The target is a DUF6968 family protein from Nocardia, possibly a single domain of it, and the binder is an antibody Fv.

Target sequence: MNAREFGPPLGTRTVATASGSVDVTIGRPRQDSARPRIYLCPYRIGDRADAYAEGIDQVHALMSAIHSVSAILKIPRDWPGN

Starting binder: VH: EVKLEESGGGLVQAGGSMKLSCVASGFTFSDYFFNWVRQSPEKGLEWVAEILRKRLGYATHYAESVKGRFSISRDDSRSTVYLQMNNLRAEDTGIYYCTREPADTLEGMDYWGQGTSVTVSS VL: DIVLTQSPASLAVSPGQRATISCRPSESVSVEENNFLNWFQQKPGQPPKLLIYAASNLQSGVPARFTGSGSGTDFSLNIHPMEEDDIAMYFCQQDVEDPLTFGGGTKLEIK

Predicted structure:
């Protein structure tokens, strides 16, 4: 019971970090088939395994994914605007 | 051994306030969502409120009948769930159960406490 | 809100026989292959106890004589063979969407 297929991306950006550049891909948020009141937003950082952020709707899941990438890469809180 | 122990119920006048507590043990508290469900002879089982886990921002949802009057919260460091009830009405009378839901599986409300009785007098 | 209509309200069954309880949601409780309809048992003076989740999955520790089935808007709980220990109230409950809702209950007795 895994509705974690990445699917078509929303977008990709190359991000500069202290240790070099890395590609970040954000996927489309979608309803979790196992918990239909929960939404998942896939994201990929460089060559790391795909990961998912959770939210109570599509917008929340997307923002959670963006915040997770920002936290993992230690970049400004207003990313991706920067 | 999984335990959920509710407390804080009793007799209260309409318009009053009351705070219920639910102390959890025997499982990893942070892996669960929590609900309050009440039961009365007139209305049967009625879901009241839910609170999700930390990575979902501790998001809360309420039954329409209690929205704006009740507030669910959780303190993961104390393994405790709370229900603050304000502006109580006679129709809020019932047995209040604390329930857990696994955050990562389909199982739903897989464990219920023994309940605490709330009586709202006019 | 999804209204769950249980039938019958009361049922008496002889030991060893089959008891069948119906639950009909006002809207589908299915998402993809999953049916978000649960069954609970409640004995006097006790909280509800989860029996069946996602329509047909037996909760750990529940006897195999309990069987759940159905999809969409038509579900049933079957108890066979009926035992004296099964005297209780039975409730269905949906968790496909907020607000979470329960059926009105079915009282099961020994005939």
């Amino acid at each position: 019971m895994n509705a974690r297929e990445f699917g078509p991306p929303l977008g990709t950006r190359t991000v500069a970090t202290a240790s070099g550049s890395v590609d970040v891909t954000i996927g489309r948020p979608r309803q979790d088939s196992a918990r239909p009141r929960i939404y998942l937003c896939p994201y990929r950082i460089g060559d790391r395994a795909d990961a998912y952020a959770e939210g109570i709707d599509q917008v929340h899941a997307l923002m959670s994914a963006i915040h997770s990438v920002s936290a993992i890469l230690k970049i400004p809180r207003d990313w991706p605007g920067n | 051994e999984v335990k959920l122990e509710e407390s804080g119920g009793g007799l209260v006048q309409a318009g009053g306030s009351m705070k219920l507590s639910c102390v959890a043990s025997g499982f990893t508290f942070s892996d669960y969502f929590f609900n309050w469900v009440r039961q009365s002879p007139e209305k049967g089982l009625e879901w009241v409120a839910e609170i999700l886990r930390k990575r979902l921002g501790y998001a809360t949802h309420y039954a329409e009948s209690v929205k704006g009057r009740f507030s669910i919260s959780r303190d993961d460091s104390r393994s405790t769930v709370y229900l603050q009830m304000n502006n109580l009405r006679a129709e809020d009378t019932g047995i209040y159960y604390c329930t857990r839901e696994p955050a990562d599986t389909l199982e739903g409300m897989d464990y219920w406490g023994q309940g605490t009785s709330v009586t709202v007098s006019s | 809100d999804i209204v769950l209509t249980q039938s019958p309200a009361s049922l008496a069954v002889s030991p060893g026989q089959r008891a069948t309880i119906s639950c009909r949601p006002s809207e589908s409780v299915s998402v993809e292959e999953n049916n978000f309809l649960n069954w609970f048992q409640q004995k006097p003076g006790q909280p509800p106890k989860l029996l069946i989740y996602a329509a047909s999955n037996l909760q750990s520790g529940v006897p195999a004589r309990f069987t759940g089935s159905g999809s969409g808007t038509d579900f049933s709980l079957n108890i066979h063979p009926m035992e004296e220990d099964d005297i209780a109230m039975y409730f269905c409950q949906q968790d496909v969407e907020d607000p979470l809702t329960f059926g009105g209950g079915t009282k099961l007795e020994i005939k």

The site centers on the target's S33–R37 loop, together with I38 and the nearby E54, G55 and I56. Residues prefixed H: or L: belong to the binder's heavy or light chain, and unprefixed residues to the target. Numbering runs sequentially along each chain rather than following an antibody scheme. All structures and outcomes here come from computer prediction, not from experiment.

## Mutant 1

Q: What do H:L106A and L:E97Q do to the starting design?

A: Predicted binding is stronger, and this becomes the running best. In CDR-H3, leucine rests against A34, whereas alanine only grazes it. Position L:97 in CDR-L3 stays at the fringe of R37 and loses its charge. These contacts do not explain the gain, and neither substitution can be credited alone.

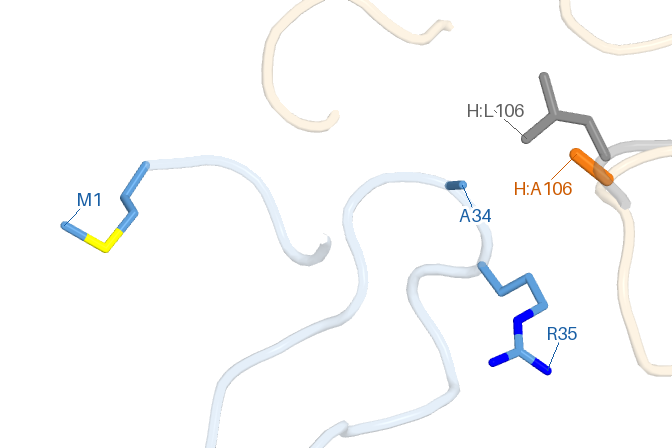
H:L106A near target A34 and R35, with the old side chain gray, the new one orange and target residues blue. Dashes in these pictures mark polar contacts in a single prediction; a bond that most other predictions lack is treated as absent in the text.

## Mutant 2

Q: What follows from H:F33Y with L:N34S?

A: Predicted binding is much weaker, so both are dropped. H:F33 in CDR-H1 lies against I38, and L:N34 in CDR-L1 hydrogen-bonds to the S33 backbone. The mutant cannot be placed reliably on the target. The added hydroxyl may crowd the interface, or serine may be too short.

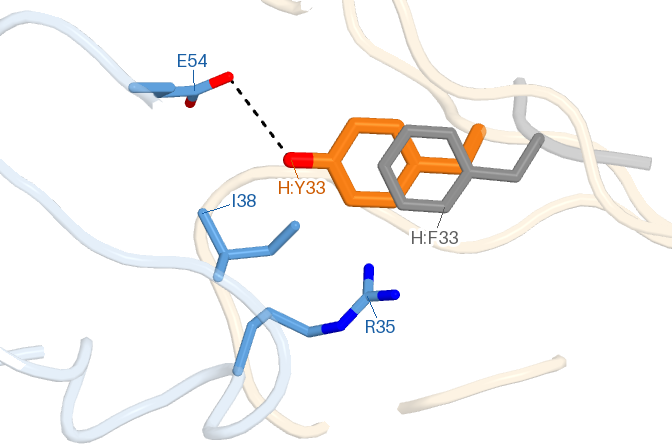
H:F33Y with target R35, I38 and E54.

## Mutant 3

Q: How does L:D98Y in CDR-L3 fare?

A: It is expected to enhance affinity greatly and joins the running best. Aspartate forms a salt bridge with R37; tyrosine both hydrogen-bonds to it and lies against it. Since H:E50 and H:E101 already offer R37 negative charge, an aromatic surface plausibly adds more than another acid.

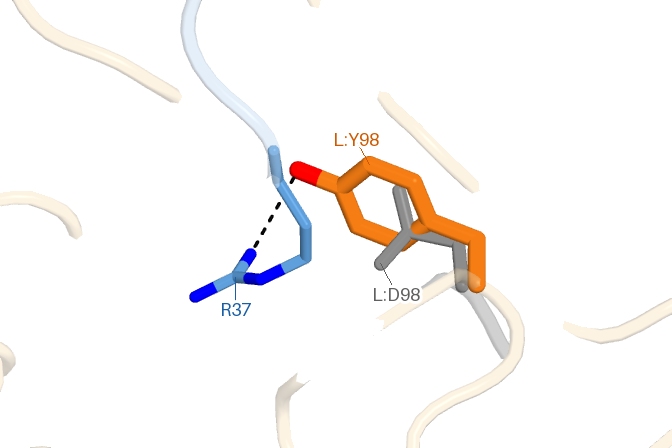
L:D98Y beside target R37.

## Mutant 4

Q: What is the effect of L:V31F?

A: It is predicted to be harmless but no help, so valine stays. In CDR-L1, valine contacts S33, and phenylalanine also reaches Q31 and P36. Wider contact need not mean a better design.

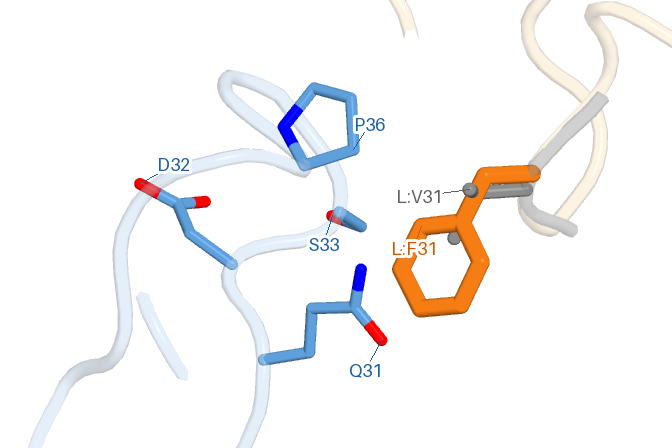
L:V31F with target Q31, S33 and P36.

## Mutant 5

Q: What about H:D104T with L:L100V?

A: The pair is expected to reduce affinity sharply and is discarded. Threonine in CDR-H3 gives up a salt bridge with R35, though it also removes a negative charge near E54. In CDR-L3, the shorter valine scarcely reaches R37, which leucine lies against. Either loss could be responsible.

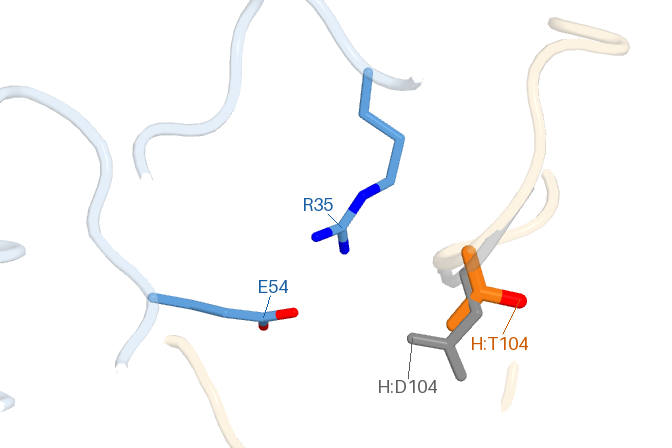
H:D104T with target R35 and E54.

## Mutant 6

Q: How do H:F33P and L:L100R change things?

A: They are predicted to be very harmful and are not kept. Proline loses the phenylalanine's contact with I38. Arginine still lies against R37 but brings a like charge, which probably repels it. H:R55 also loses its packing against E54.

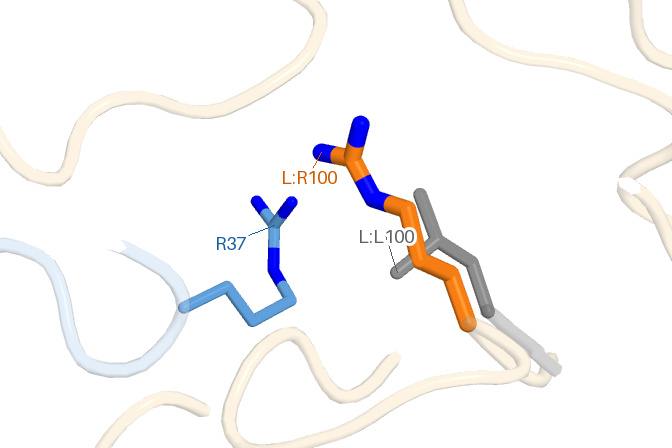
L:L100R beside target R37.

## Mutant 7

Q: What does H:L56I do in CDR-H2?

A: Predicted binding is essentially unchanged, and leucine stays. Isoleucine keeps E54 and G55 but loses I38, while H:R55 gains a hydrogen bond to the Y52 backbone. The position seems to accept a similar hydrophobic shape.

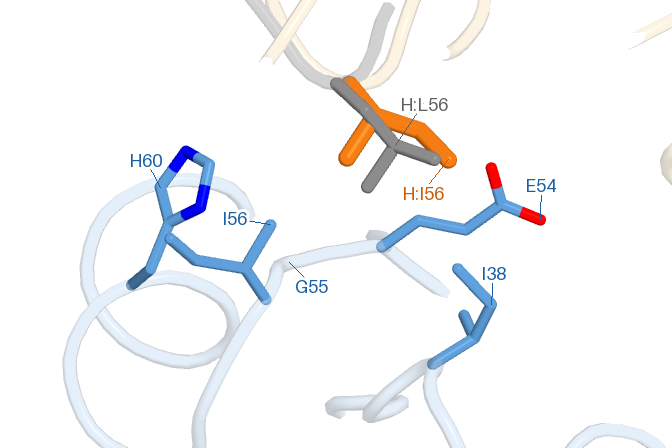
H:L56I with target I38, E54, G55 and I56.

## Mutant 8

Q: What comes of H:E50Y with H:R55I?

A: Predicted binding is far weaker, and the running best stands. Both CDR-H2 substitutions remove salt bridges. Tyrosine hydrogen-bonds to R37 and rests against it, while isoleucine hardly meets E54. The contacts gained at L:98 are thus no guarantee of success here, although H:R55I may be to blame.

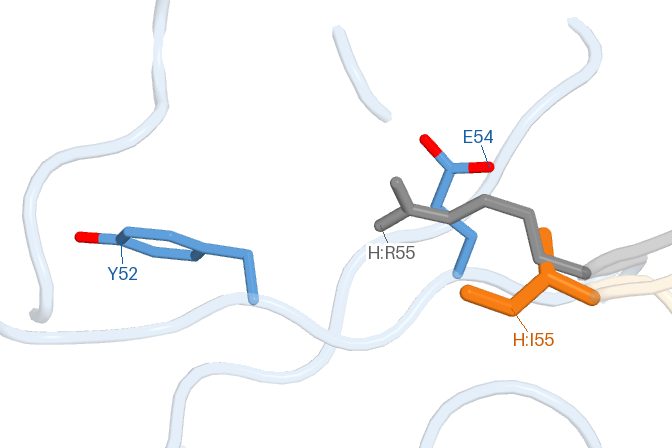
H:R55I with target Y52 and E54.

## Mutant 9

Q: How does H:R55E with L:L100F compare?

A: This mutant is expected to reduce affinity and is set aside. Glutamate loses arginine's salt bridge and packing with E54, and its charge is ill suited to an acidic neighbor. Phenylalanine keeps the contact with R37, so the charge reversal is the likelier cause, though unproven.

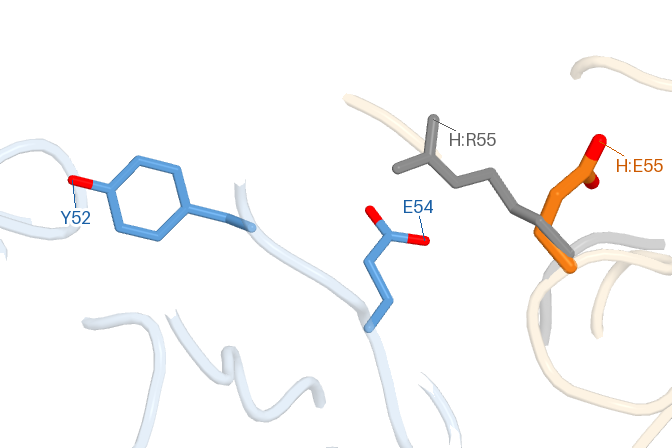
H:R55E with target Y52 and E54.

## Mutant 10

Q: What results from H:R53F and L:F36M?

A: Predicted affinity holds level, and neither is adopted. In CDR-H2, phenylalanine gives up the E54 salt bridge but removes a positive charge near R35. In CDR-L1, methionine keeps P36 and loses A34. L:N34 gains contact with S33, while H:R55 loses packing against E54. Gains and losses may cancel.

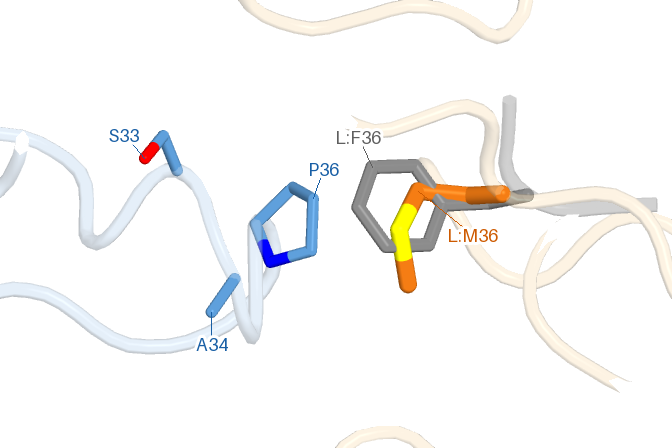
L:F36M with target S33, A34 and P36.

## Mutant 11

Q: And H:R53K alone?

A: It is predicted to be neutral, so arginine remains. Lysine keeps both the E54 salt bridge and the like charge near R35. H:R55 loses its packing and salt bridge with E54 at no evident cost, suggesting that this particular bridge is not always essential.

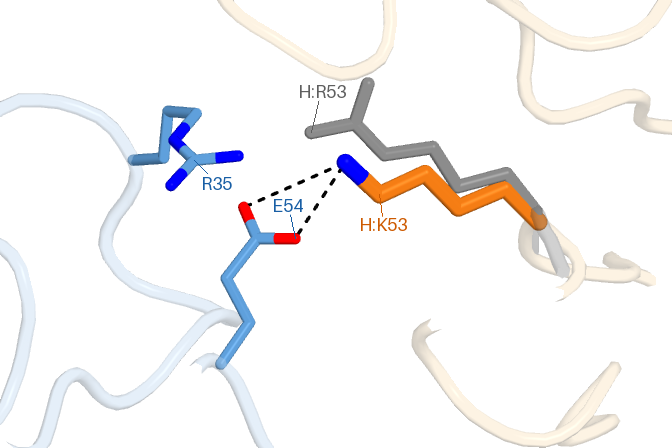
H:R53K with target R35 and E54.

## Mutant 12

Q: What happens with H:A106S and L:Y98R?

A: Predicted binding is weaker, and both are rejected. Serine, like alanine, only brushes A34. Arginine lies against R37 and hydrogen-bonds to its backbone, but unlike tyrosine it puts positive charge beside positive charge. That repulsion is the more plausible cause.

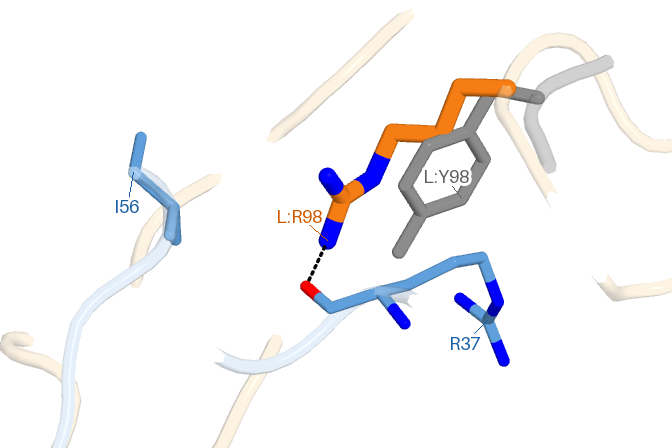
L:Y98R with target R37 and I56.

## Mutant 13

Q: What do H:T105W and L:V31L bring?

A: No real change in affinity is predicted, and neither carries forward. Tryptophan in CDR-H3 has as little contact with R35 as threonine does. Leucine extends from S33 to Q31 and P36, while H:D104 loses its R35 salt bridge, hinting that this bridge is dispensable.

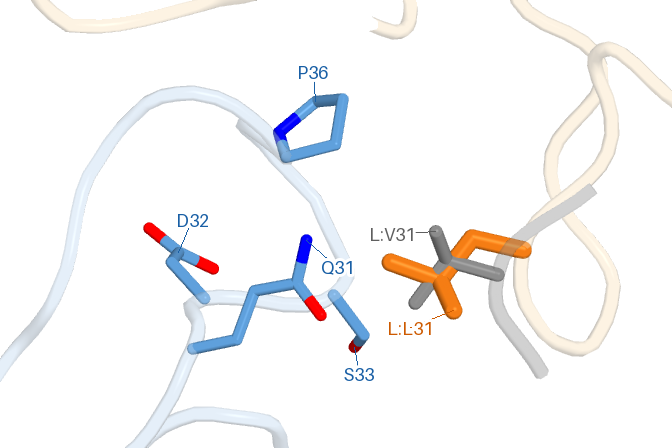
L:V31L with target Q31, S33 and P36.

## Mutant 14

Q: How do H:L52G and H:L56N fare?

A: They are predicted to be harmful and are dropped. Glycine loses light contact with I38 and I56, and asparagine replaces leucine's packing against I38, E54 and G55 with glancing contacts. The binder shifts: H:F33 meets R35, but H:R53 loses its E54 salt bridge, and like charges meet at H:E50–E54 and H:R53–R4. Hydrophobic bulk in CDR-H2 probably helps seat the antibody.

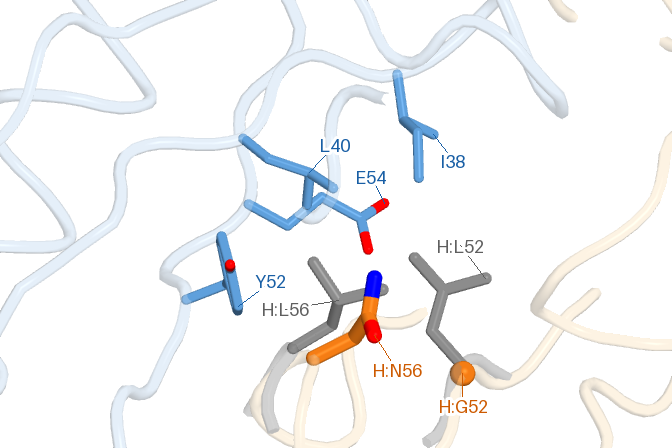
H:L56N and H:L52G with target I38, L40, Y52 and E54, the old binder laid onto the new pose.

## Mutant 15

Q: What is the result of H:R53Y with H:D104A?

A: The pair is expected to enhance affinity and becomes the running best. Tyrosine trades the E54 salt bridge for a hydrogen bond and packing, though H:R55 loses its own packing there. Alanine gives up the R35 salt bridge. Each old residue also sat near a like charge, H:R53 by R35 and H:D104 by E54, so relieving both conflicts may outweigh the lost bridges. The substitutions share the credit, and the result casts more suspicion on L:L100V in mutant 5.

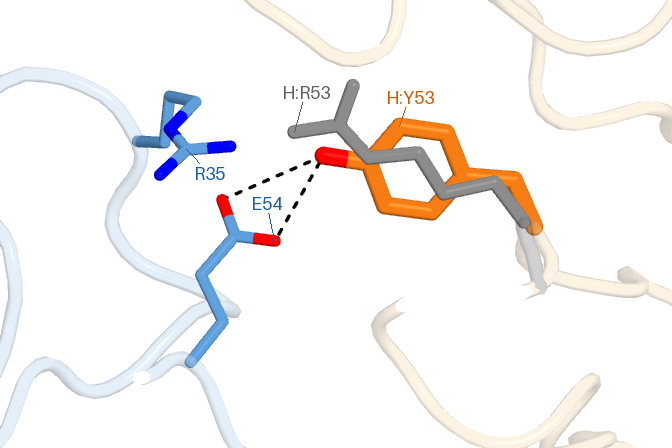
H:R53Y with target R35 and E54.

## Mutant 16

Q: What about H:P102I with L:V31F?

A: Predicted binding stays about the same, so neither is kept. Neither proline nor isoleucine at this CDR-H3 position engages the target consistently. Phenylalanine adds P36 to valine's contacts with Q31 and S33, again without evident benefit.

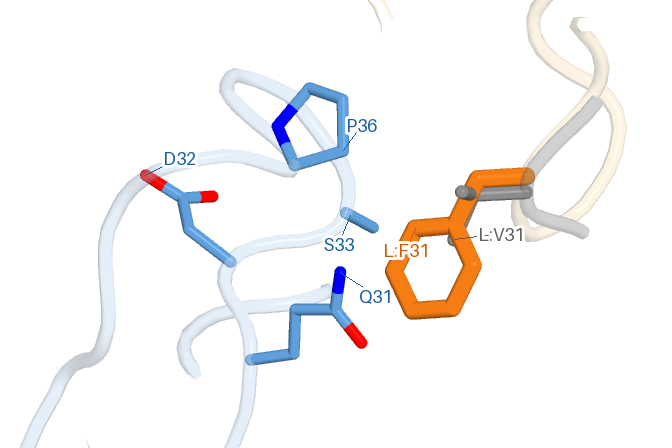
L:V31F with target Q31, S33 and P36.

## Mutant 17

Q: What do H:L56I and L:V31F do together?

A: They are predicted to be harmless, with no gain, and the running best stands. Isoleucine now keeps I38, E54 and G55, and phenylalanine adds P36, while H:A59 loses contact with I56. The pair is as neutral as each was alone.

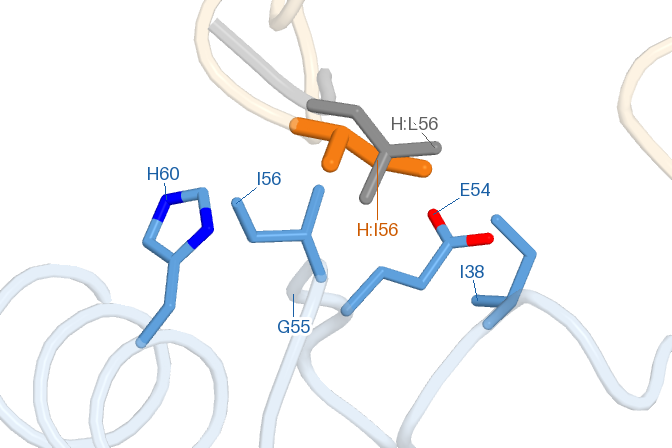
H:L56I with target I38, E54, G55 and I56.

## What the target wants

The overall best is mutant 15, which carries H:R53Y, H:D104A, H:L106A, L:E97Q and L:D98Y. Its predicted binding is far stronger than the starting design's, with moderate confidence in the modelled interface.

Final binder: VH: EVKLEESGGGLVQAGGSMKLSCVASGFTFSDYFFNWVRQSPEKGLEWVAEILYKRLGYATHYAESVKGRFSISRDDSRSTVYLQMNNLRAEDTGIYYCTREPAATAEGMDYWGQGTSVTVSS VL: DIVLTQSPASLAVSPGQRATISCRPSESVSVEENNFLNWFQQKPGQPPKLLIYAASNLQSGVPARFTGSGSGTDFSLNIHPMEEDDIAMYFCQQDVQYPLTFGGGTKLEIK

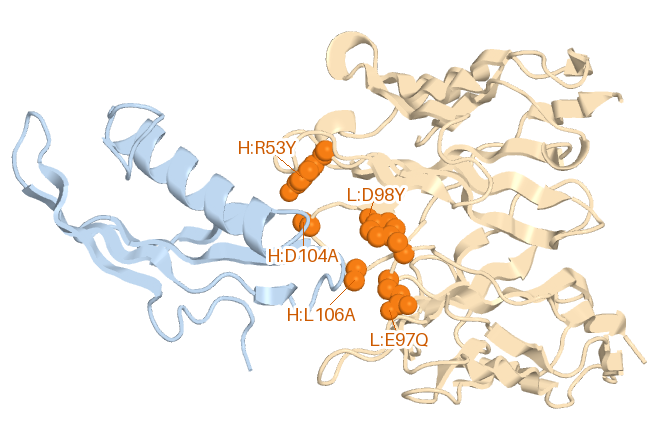
The final complex, with the target pale blue, the binder pale orange and side chains that differ from the start as orange spheres.

The predictions favor surrounding R37 with mixed chemistry: acids at H:50 and H:101, leucine at L:100 and, on the clearest evidence, tyrosine at L:98. Around E54 and R35 they favor a neutral hydrogen-bonding aromatic at H:53 paired with alanine at H:104, with arginine retained at H:55. Near I38 they favor phenylalanine at H:33 and leucine or isoleucine at H:56. CDR-L1 holds the S33–P36 stretch, with asparagine at L:34 and a hydrophobic residue at L:36, but extra bulk at L:31 brings no predicted gain.

The predictions disfavor positive charge beside R37, negative charge facing E54, a smaller residue at L:100 and loss of hydrophobic bulk in CDR-H2. These warnings come from paired substitutions, so the blame at any one position remains an inference.